Replacements in an antibody Fv against the copper chaperone CopZ

The target is the copper chaperone CopZ from Clostridia, whose residues carry no prefix: MVKVIFSVSGMSCEHCKNAVEKALNKLEGVQTVQVDLQLGEVAISYDENIVTREKLINTITETGYSVI

The starting Fv, with heavy (H:) and light (L:) chains each numbered sequentially, is: VH: QVQLQQPGAELVKPGASVKLSCKASGYTYLYNNMHWVKQRPGRGLEWIGRIFLADGDAAYNEKFKSKATLQVDKPSSTAYMQLSSLTSEDSAVYYCARRDKPERPVLAYWGQGTTLTVSS VL: QAVVTQESALTTSPGETVTLTCRSSTGAVGDRHSANWVQEKPDHLFTGLIGGTSNRLPGVPARFSGSLIGDKAALTITGGQTEDEAIYFCALVSYEGRVFGGGTKLTVL

Co-folded model of the target and the binder:
Amino acid sequence: MVKVIFSVSGMSCEHCKNAVEKALNKLEGVQTVQVDLQLGEVAISYDENIVTREKLINTITETGYSVI
Amino acid sequence: QVQLQQPGAELVKPGASVKLSCKASGYTYLYNNMHWVKQRPGRGLEWIGRIFLADGDAAYNEKFKSKATLQVDKPSSTAYMQLSSLTSEDSAVYYCARRDKPERPVLAYWGQGTTLTVSS
Amino acid sequence: QAVVTQESALTTSPGETVTLTCRSSTGAVGDRHSANWVQEKPDHLFTGLIGGTSNRLPGVPARFSGSLIGDKAALTITGGQTEDEAIYFCALVSYEGRVFGGGTKLTVL
């Protein structure tokens, strides 16, 4: 298991948080997701053997937000 | 603690459709998938697909894409799997299963299964 | 699609250590996969044991352990007991889904 924190721009409301949490929690290999709207951060615990860092980033961007 | 309740048996004729239910009781975390699994004697287990409980988004094993349709009814805490155009190859035990919401990737909770018999 | 292969049957005795294996037709198990292990007892009573290849679920006895051995996933029962007589399935989990093995019937004599 590995933990990562992404800086994510464009998340300004609870609906934004919920959309990101749903998209990531659907993925096999994602264990925990924590979104901090004030810091603009998404913290993820995941199984690096199942899902890649790139897949996590793409999942966030496909939801409509930018990863910095 | 989550318990998954399935009917014990279904008897159907070839060519028909059937809708199998899986009712969750106890604590239910909606940011989780419900998985469906097929078991035939001597054939092991086959993963059919999963449905995300919060919004009903489903994904399928390619083998079952034209056979199975997954649905969820949140007010009743019940997941459904519809199997269409039934043949004798569909006679099996079908399970619903899910992970514990704060826990490991393993399917921790299983229903006791529905035995589907497709017979003339 | 990958085929997951397990021993069809194994026999052990109480107090002995036994190892069940799980192999993929398409490559090493640890490469883009994690192994899950589940136990089936009569009648259709399934219990999850191990996820993420080596992470034991709370409440699962410490005699159960998961690992990688070479290119295979392994479930080891250290000091097996008569109640461990069951069918054990592995599932290989990737971001694309799950593939189950055929199951290993463990007999404890």

Every structure and binding outcome here comes from prediction rather than measurement.

Does L:Tyr95Leu favour or disfavour binding to CopZ? It is predicted to favour binding strongly. This CDR-L3 tyrosine only grazes Glu28 and Ile50, whereas leucine settles against Ile50 and Val51. A compact, branched hydrocarbon probably fits this nonpolar loop patch better than a long ring with a polar tip. The variant becomes the best design so far.

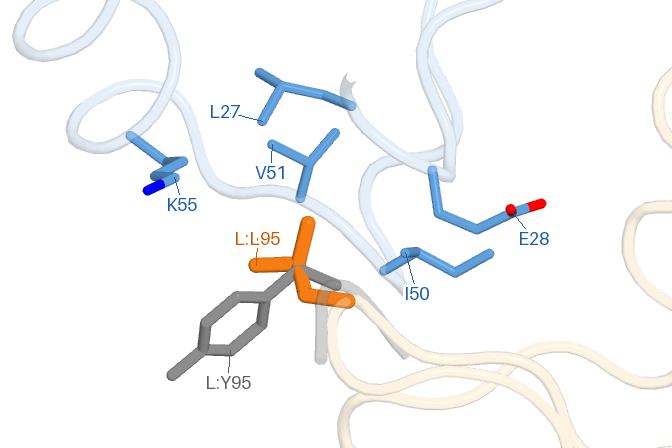
L:Tyr95Leu near Leu27, Glu28, Ile50 and Val51, with the old side chain in gray, the new one in orange and target residues in blue. These views use one predicted model apiece and draw its polar contacts as dashes; the text counts only contacts that most of the models share.

Would the Fv bind better or worse after H:His35Tyr, H:Asp55Ser and H:Pro102Ile? Far worse, the prediction says, and they are dropped. Beforehand, H:His35 brushes Glu28, H:Asp55 in CDR-H2 forms a salt bridge with Lys26, and H:Pro102 makes a backbone hydrogen bond to Gln31 while resting on Thr32. The variant cannot be placed reliably on the target. Losing the charge beside Lys26 may contribute, but no replacement can be singled out.

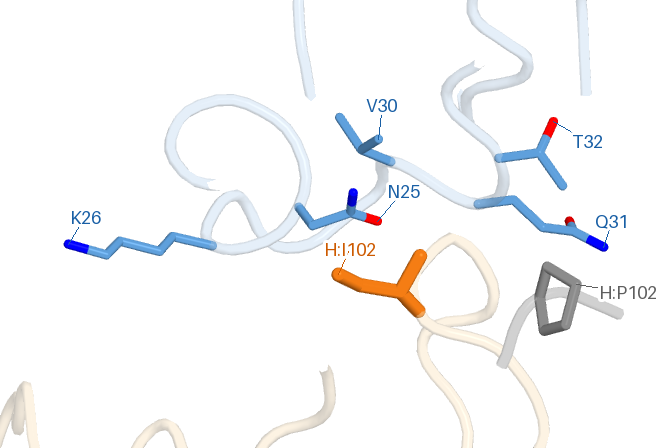
H:Pro102Ile overlaid on the earlier design's pose, near Val30, Gln31 and Thr32.

Does the H:Tyr31Asn variant outperform the best design so far? No, they are expected to bind alike, so tyrosine stays. In CDR-H1, its ring lies against Glu21, Lys22 and Asn25 on a target helix, while asparagine reaches only Asn25. The ring's extra reach apparently adds little.

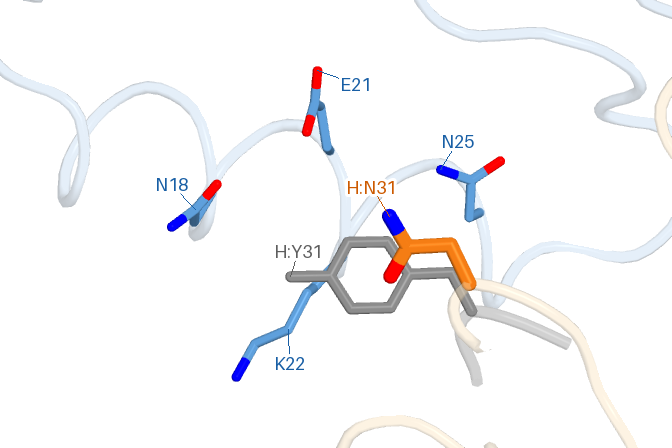
H:Tyr31Asn beside Glu21, Lys22 and Asn25.

Do H:Pro102Glu, H:Glu103Gly and L:Arg32Gly favour or disfavour binding? They favour predicted binding and are carried forward. In CDR-H3, both positions give up backbone hydrogen bonds to Gln31 and now only skim the target. In CDR-L1, glycine keeps the main-chain hydrogen bond with Asn49, which needs no side chain. These contacts do not explain the gain.

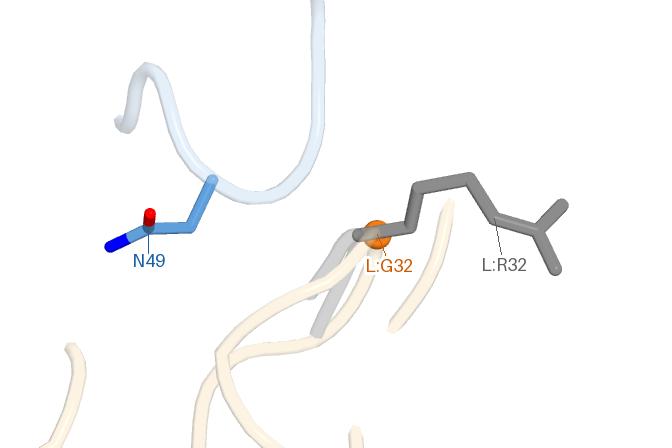
L:Arg32Gly beside Asn49.

Would binding be better or worse after H:Tyr31Asn, H:Pro105Leu and L:His33Arg? Better, as computed, and all three are kept. H:Leu105 in CDR-H3 retains proline's contacts with Met1 and Gly29 and extends to Gln31. H:Asn31 again meets only Asn25, and L:Arg33 preserves the main-chain bond with Asn49. Leucine's longer reach is a plausible contributor, though this step does not isolate it.

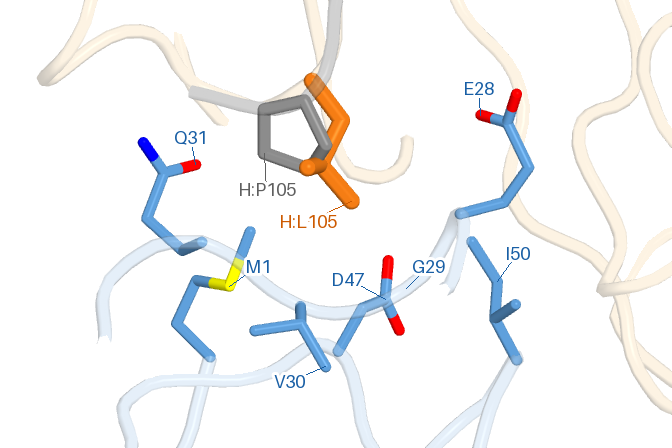
H:Pro105Leu near Met1, Gly29 and Gln31.

Does a variant with H:Tyr29Trp, H:Phe52Tyr and H:Asp57Tyr outperform the best design so far? No, it is predicted to underperform badly and is set aside. Tryptophan loses a faint contact with Asn25, and H:Asn31 also slips off that residue. H:Tyr52 covers Lys22, Asn25 and Lys26 as phenylalanine does. H:Tyr57 still lies against Lys26 but cannot form aspartate's salt bridge, which may be part of the cost. New contacts from H:Arg50 to Glu28 and the Lys26 backbone do not compensate.

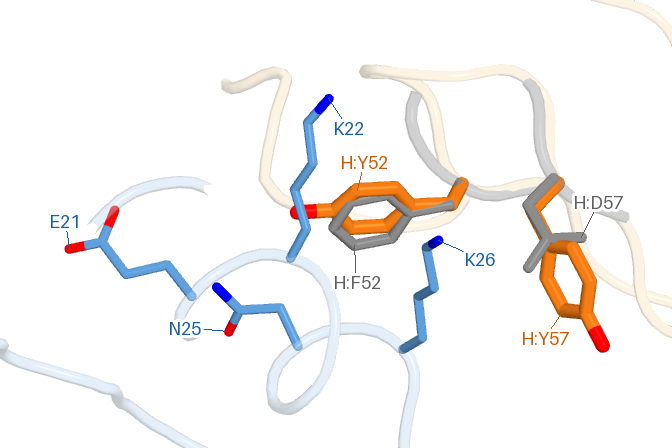
H:Phe52Tyr and H:Asp57Tyr beside Lys22, Asn25 and Lys26.

Do H:Ala54Glu, H:Arg99Thr and L:Leu95Glu favour or disfavour binding? They disfavour it in the model and are not kept. H:Glu54 turns a glancing contact with Lys22 into a salt bridge, and H:Asp55 gains one there too. However, threonine in CDR-H3 loses arginine's hydrogen bonds to the Val30 and Gln31 backbone, and L:Glu95 gives up leucine's fit against Ile50 and Val51, a patch probably ill suited to a charge. H:Leu105 also loosens from Gln31, and L:Val93 from Glu28. The losses seem to outweigh the added charge pairing.

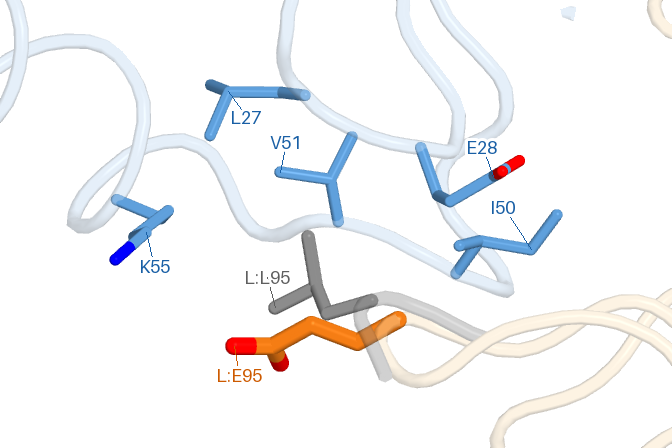
L:Leu95Glu near Glu28, Ile50, Val51 and Lys55.

Would the Fv bind better or worse after H:Asn33Tyr, H:Asp57Glu and L:Ser94Ala? It is expected to bind better, making this the best design so far. Where asparagine in CDR-H1 hardly reaches Asn25 and Lys26, tyrosine lies along Lys26 and hydrogen bonds to its backbone. H:Glu57 keeps the Lys26 salt bridge, and L:Ala94, like serine, only brushes Glu28 and Ile50. Salt bridges also appear from H:Arg50 to Glu28 and from H:Asp55 to Lys22. Tyrosine's ring and hydroxyl may suit this site, but the gain belongs to the set.

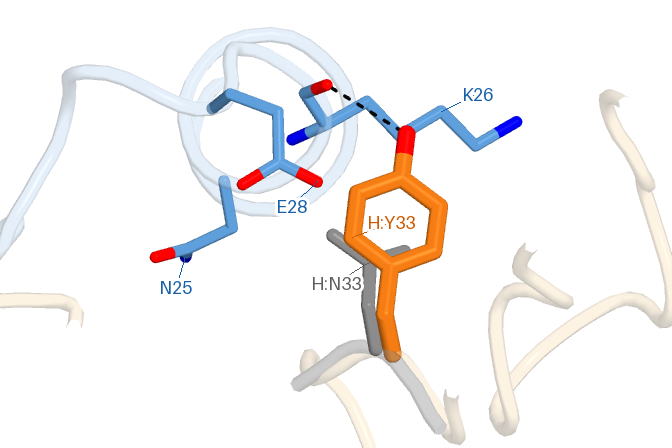
H:Asn33Tyr near Asn25, Lys26 and Glu28.

Does the H:Lys101Thr variant outperform the best design so far? No, their computed binding is similar, and lysine remains. Either residue at this CDR-H3 position makes only marginal contact with Gln31 and Thr32, so the lost charge and length probably matter little.

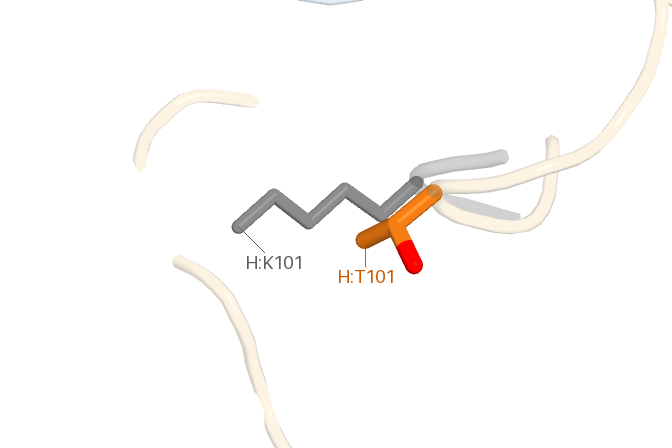
H:Lys101Thr, with no target residue close enough to be drawn.

Do H:Asn31Gly, H:Asp55Glu and L:Ser34Ile favour or disfavour binding? They strongly disfavour predicted binding and are discarded. Beforehand, H:Asn31 rests on Asn25, H:Asp55 pairs with Lys22 and Lys26, and L:Ser34 in CDR-L1 hydrogen bonds to Asp47 while nestling against Ile50. No dependable bound structure emerges for the variant. Isoleucine lacks serine's hydroxyl and could crowd that site, although the heavy-chain replacements may also matter.

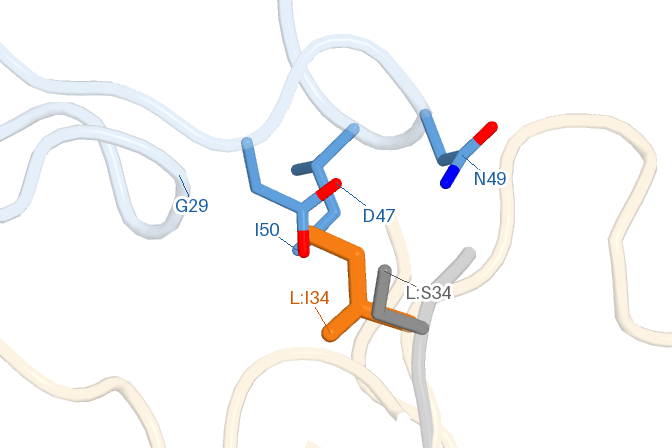
L:Ser34Ile overlaid on the earlier design's pose, near Asp47, Asn49 and Ile50.

Would binding be better or worse after H:Tyr29Phe, H:Arg104Lys and L:Ser34Asn? Much worse, according to the model, so none is kept. Phenylalanine loses the faint Asn25 contact, and lysine, like arginine, only skims Met1 and Gln31. L:Asn34 hydrogen bonds to Asp47 and Asn49 but no longer sits against Ile50. Meanwhile, L:Gly32 loses its main-chain bond with Asn49, and H:Leu105 its fit against Gln31. One reading is that even a modestly larger residue in place of serine displaces the loop.

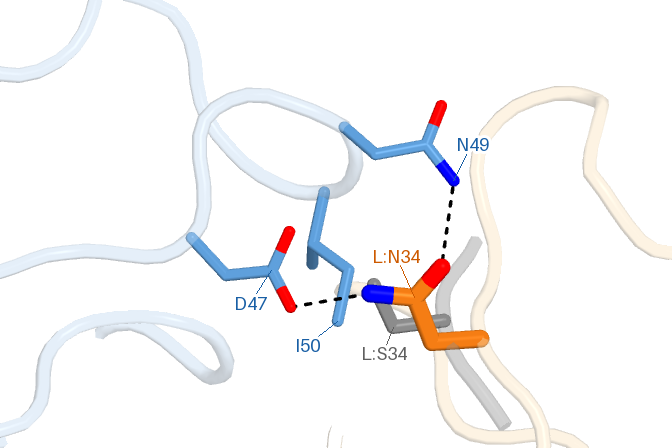
L:Ser34Asn beside Asp47, Asn49 and Ile50.

Does a variant with H:Tyr33Gln, H:Asp55Ser and L:Ser34Met outperform the best design so far? No, its predicted binding falls far short, and it is dropped. It removes the ring that holds Lys26, the charge that pairs with Lys22 and Lys26, and the hydroxyl that bonds to Asp47. Any of these losses could matter, and its position on CopZ is too uncertain to reveal new contacts.

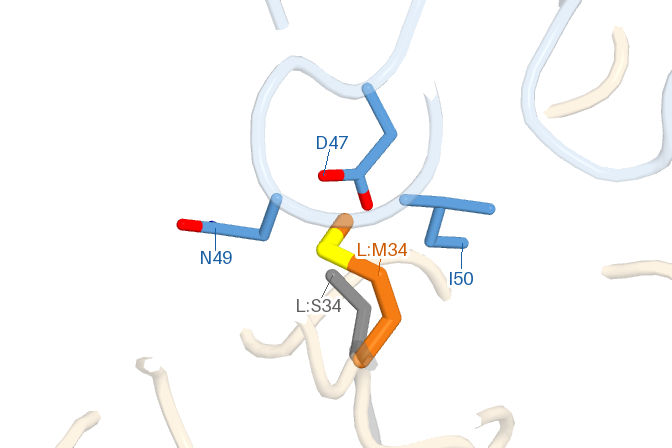
L:Ser34Met overlaid on the earlier design's pose, near Asp47, Asn49 and Ile50.

Do H:Leu105Phe, L:Gly52Lys and L:Leu95Met favour or disfavour binding? They are computed to disfavour it heavily and are left out. Beforehand, H:Leu105 fits against Met1, Gly29 and Gln31, L:Leu95 meets Leu27, Ile50 and Val51, and L:Gly52 in CDR-L2 just reaches Asp47. The variant has no reliable placement. Larger or longer side chains may not fit here, even though lysine could in principle pair with Asp47.

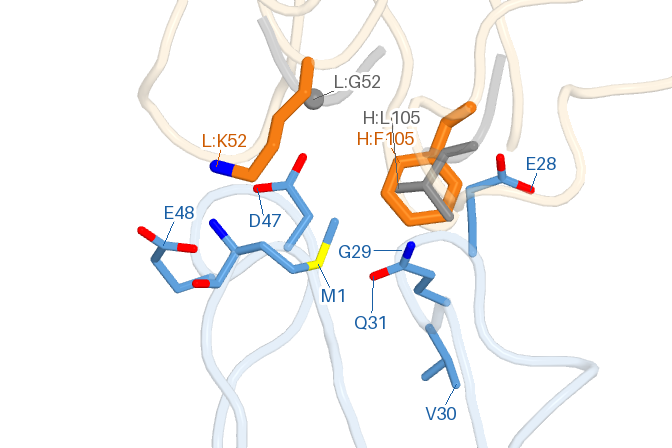
H:Leu105Phe and L:Gly52Lys overlaid on the earlier design's pose, near Met1, Gly29, Gln31 and Asp47.

Would the Fv bind better or worse after H:Arg99Ser? Far worse, by prediction, so arginine stays. It lies against Gln31 and hydrogen bonds to the backbone of Val30 and Gln31, and with serine the complex can no longer be modelled with confidence. This lone replacement isolates the position's importance. Serine is probably too short to reach that backbone, consistent with threonine losing the same bonds.

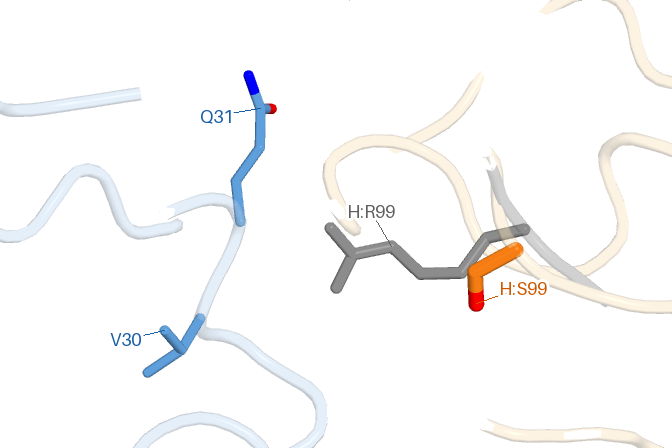
H:Arg99Ser overlaid on the earlier design's pose, beside Val30 and Gln31.

Does the H:Glu57Asp variant outperform the best design so far? No, they are predicted to perform alike, and glutamate stays. Both acids lie against Lys26 and form a salt bridge with it, so charge seems to matter more than length. This also suggests that H:Asp57Glu contributes little to the earlier gain.

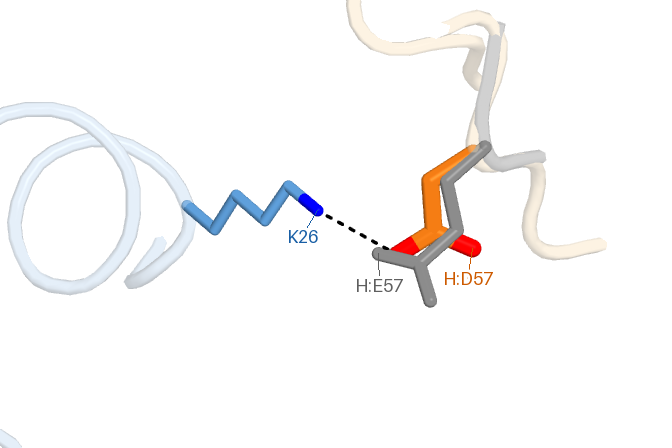
H:Glu57Asp beside Lys26.

The overall best design is predicted to bind far better than the start. It carries H:Tyr31Asn, H:Asn33Tyr, H:Asp57Glu, H:Pro102Glu, H:Glu103Gly, H:Pro105Leu, L:Arg32Gly, L:His33Arg, L:Ser94Ala and L:Tyr95Leu.

Its sequence is: VH: QVQLQQPGAELVKPGASVKLSCKASGYTYLNNYMHWVKQRPGRGLEWIGRIFLADGEAAYNEKFKSKATLQVDKPSSTAYMQLSSLTSEDSAVYYCARRDKEGRLVLAYWGQGTTLTVSS VL: QAVVTQESALTTSPGETVTLTCRSSTGAVGDGRSANWVQEKPDHLFTGLIGGTSNRLPGVPARFSGSLIGDKAALTITGGQTEDEAIYFCALVALEGRVFGGGTKLTVL

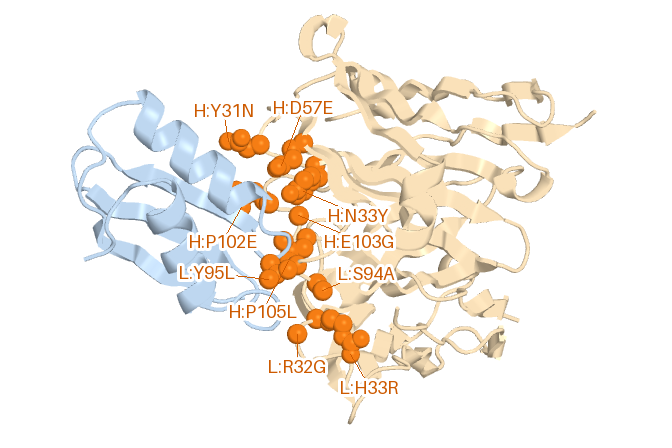
The final complex, with CopZ in pale blue, the Fv in pale orange and side chains that differ from the start as orange spheres.

What does CopZ want from a binder? The predictions most clearly favour a long hydrogen-bond donor, H:Arg99, at the Val30 and Gln31 backbone, and a branched nonpolar residue, L:Leu95, against Leu27, Ile50 and Val51. With less direct support, they favour the acids H:Asp55 and H:Glu57 (or aspartate) facing the helix lysines, the aromatics H:Tyr33 and H:Phe52 along that helix, small polar L:Ser34 beside Asp47 and Ile50, and aliphatic H:Leu105 over Gly29. H:Arg50 and L:Arg98 pair with Glu28, while L:Gly32 and L:Arg33 hold Asn49 through the main chain.

The predictions argue against shortening H:Arg99. From combined replacements only, they also caution against enlarging L:Ser34, neutralising the acids facing Lys26, putting a charge in place of L:Leu95, and adding bulk at H:Leu105 and L:Gly52.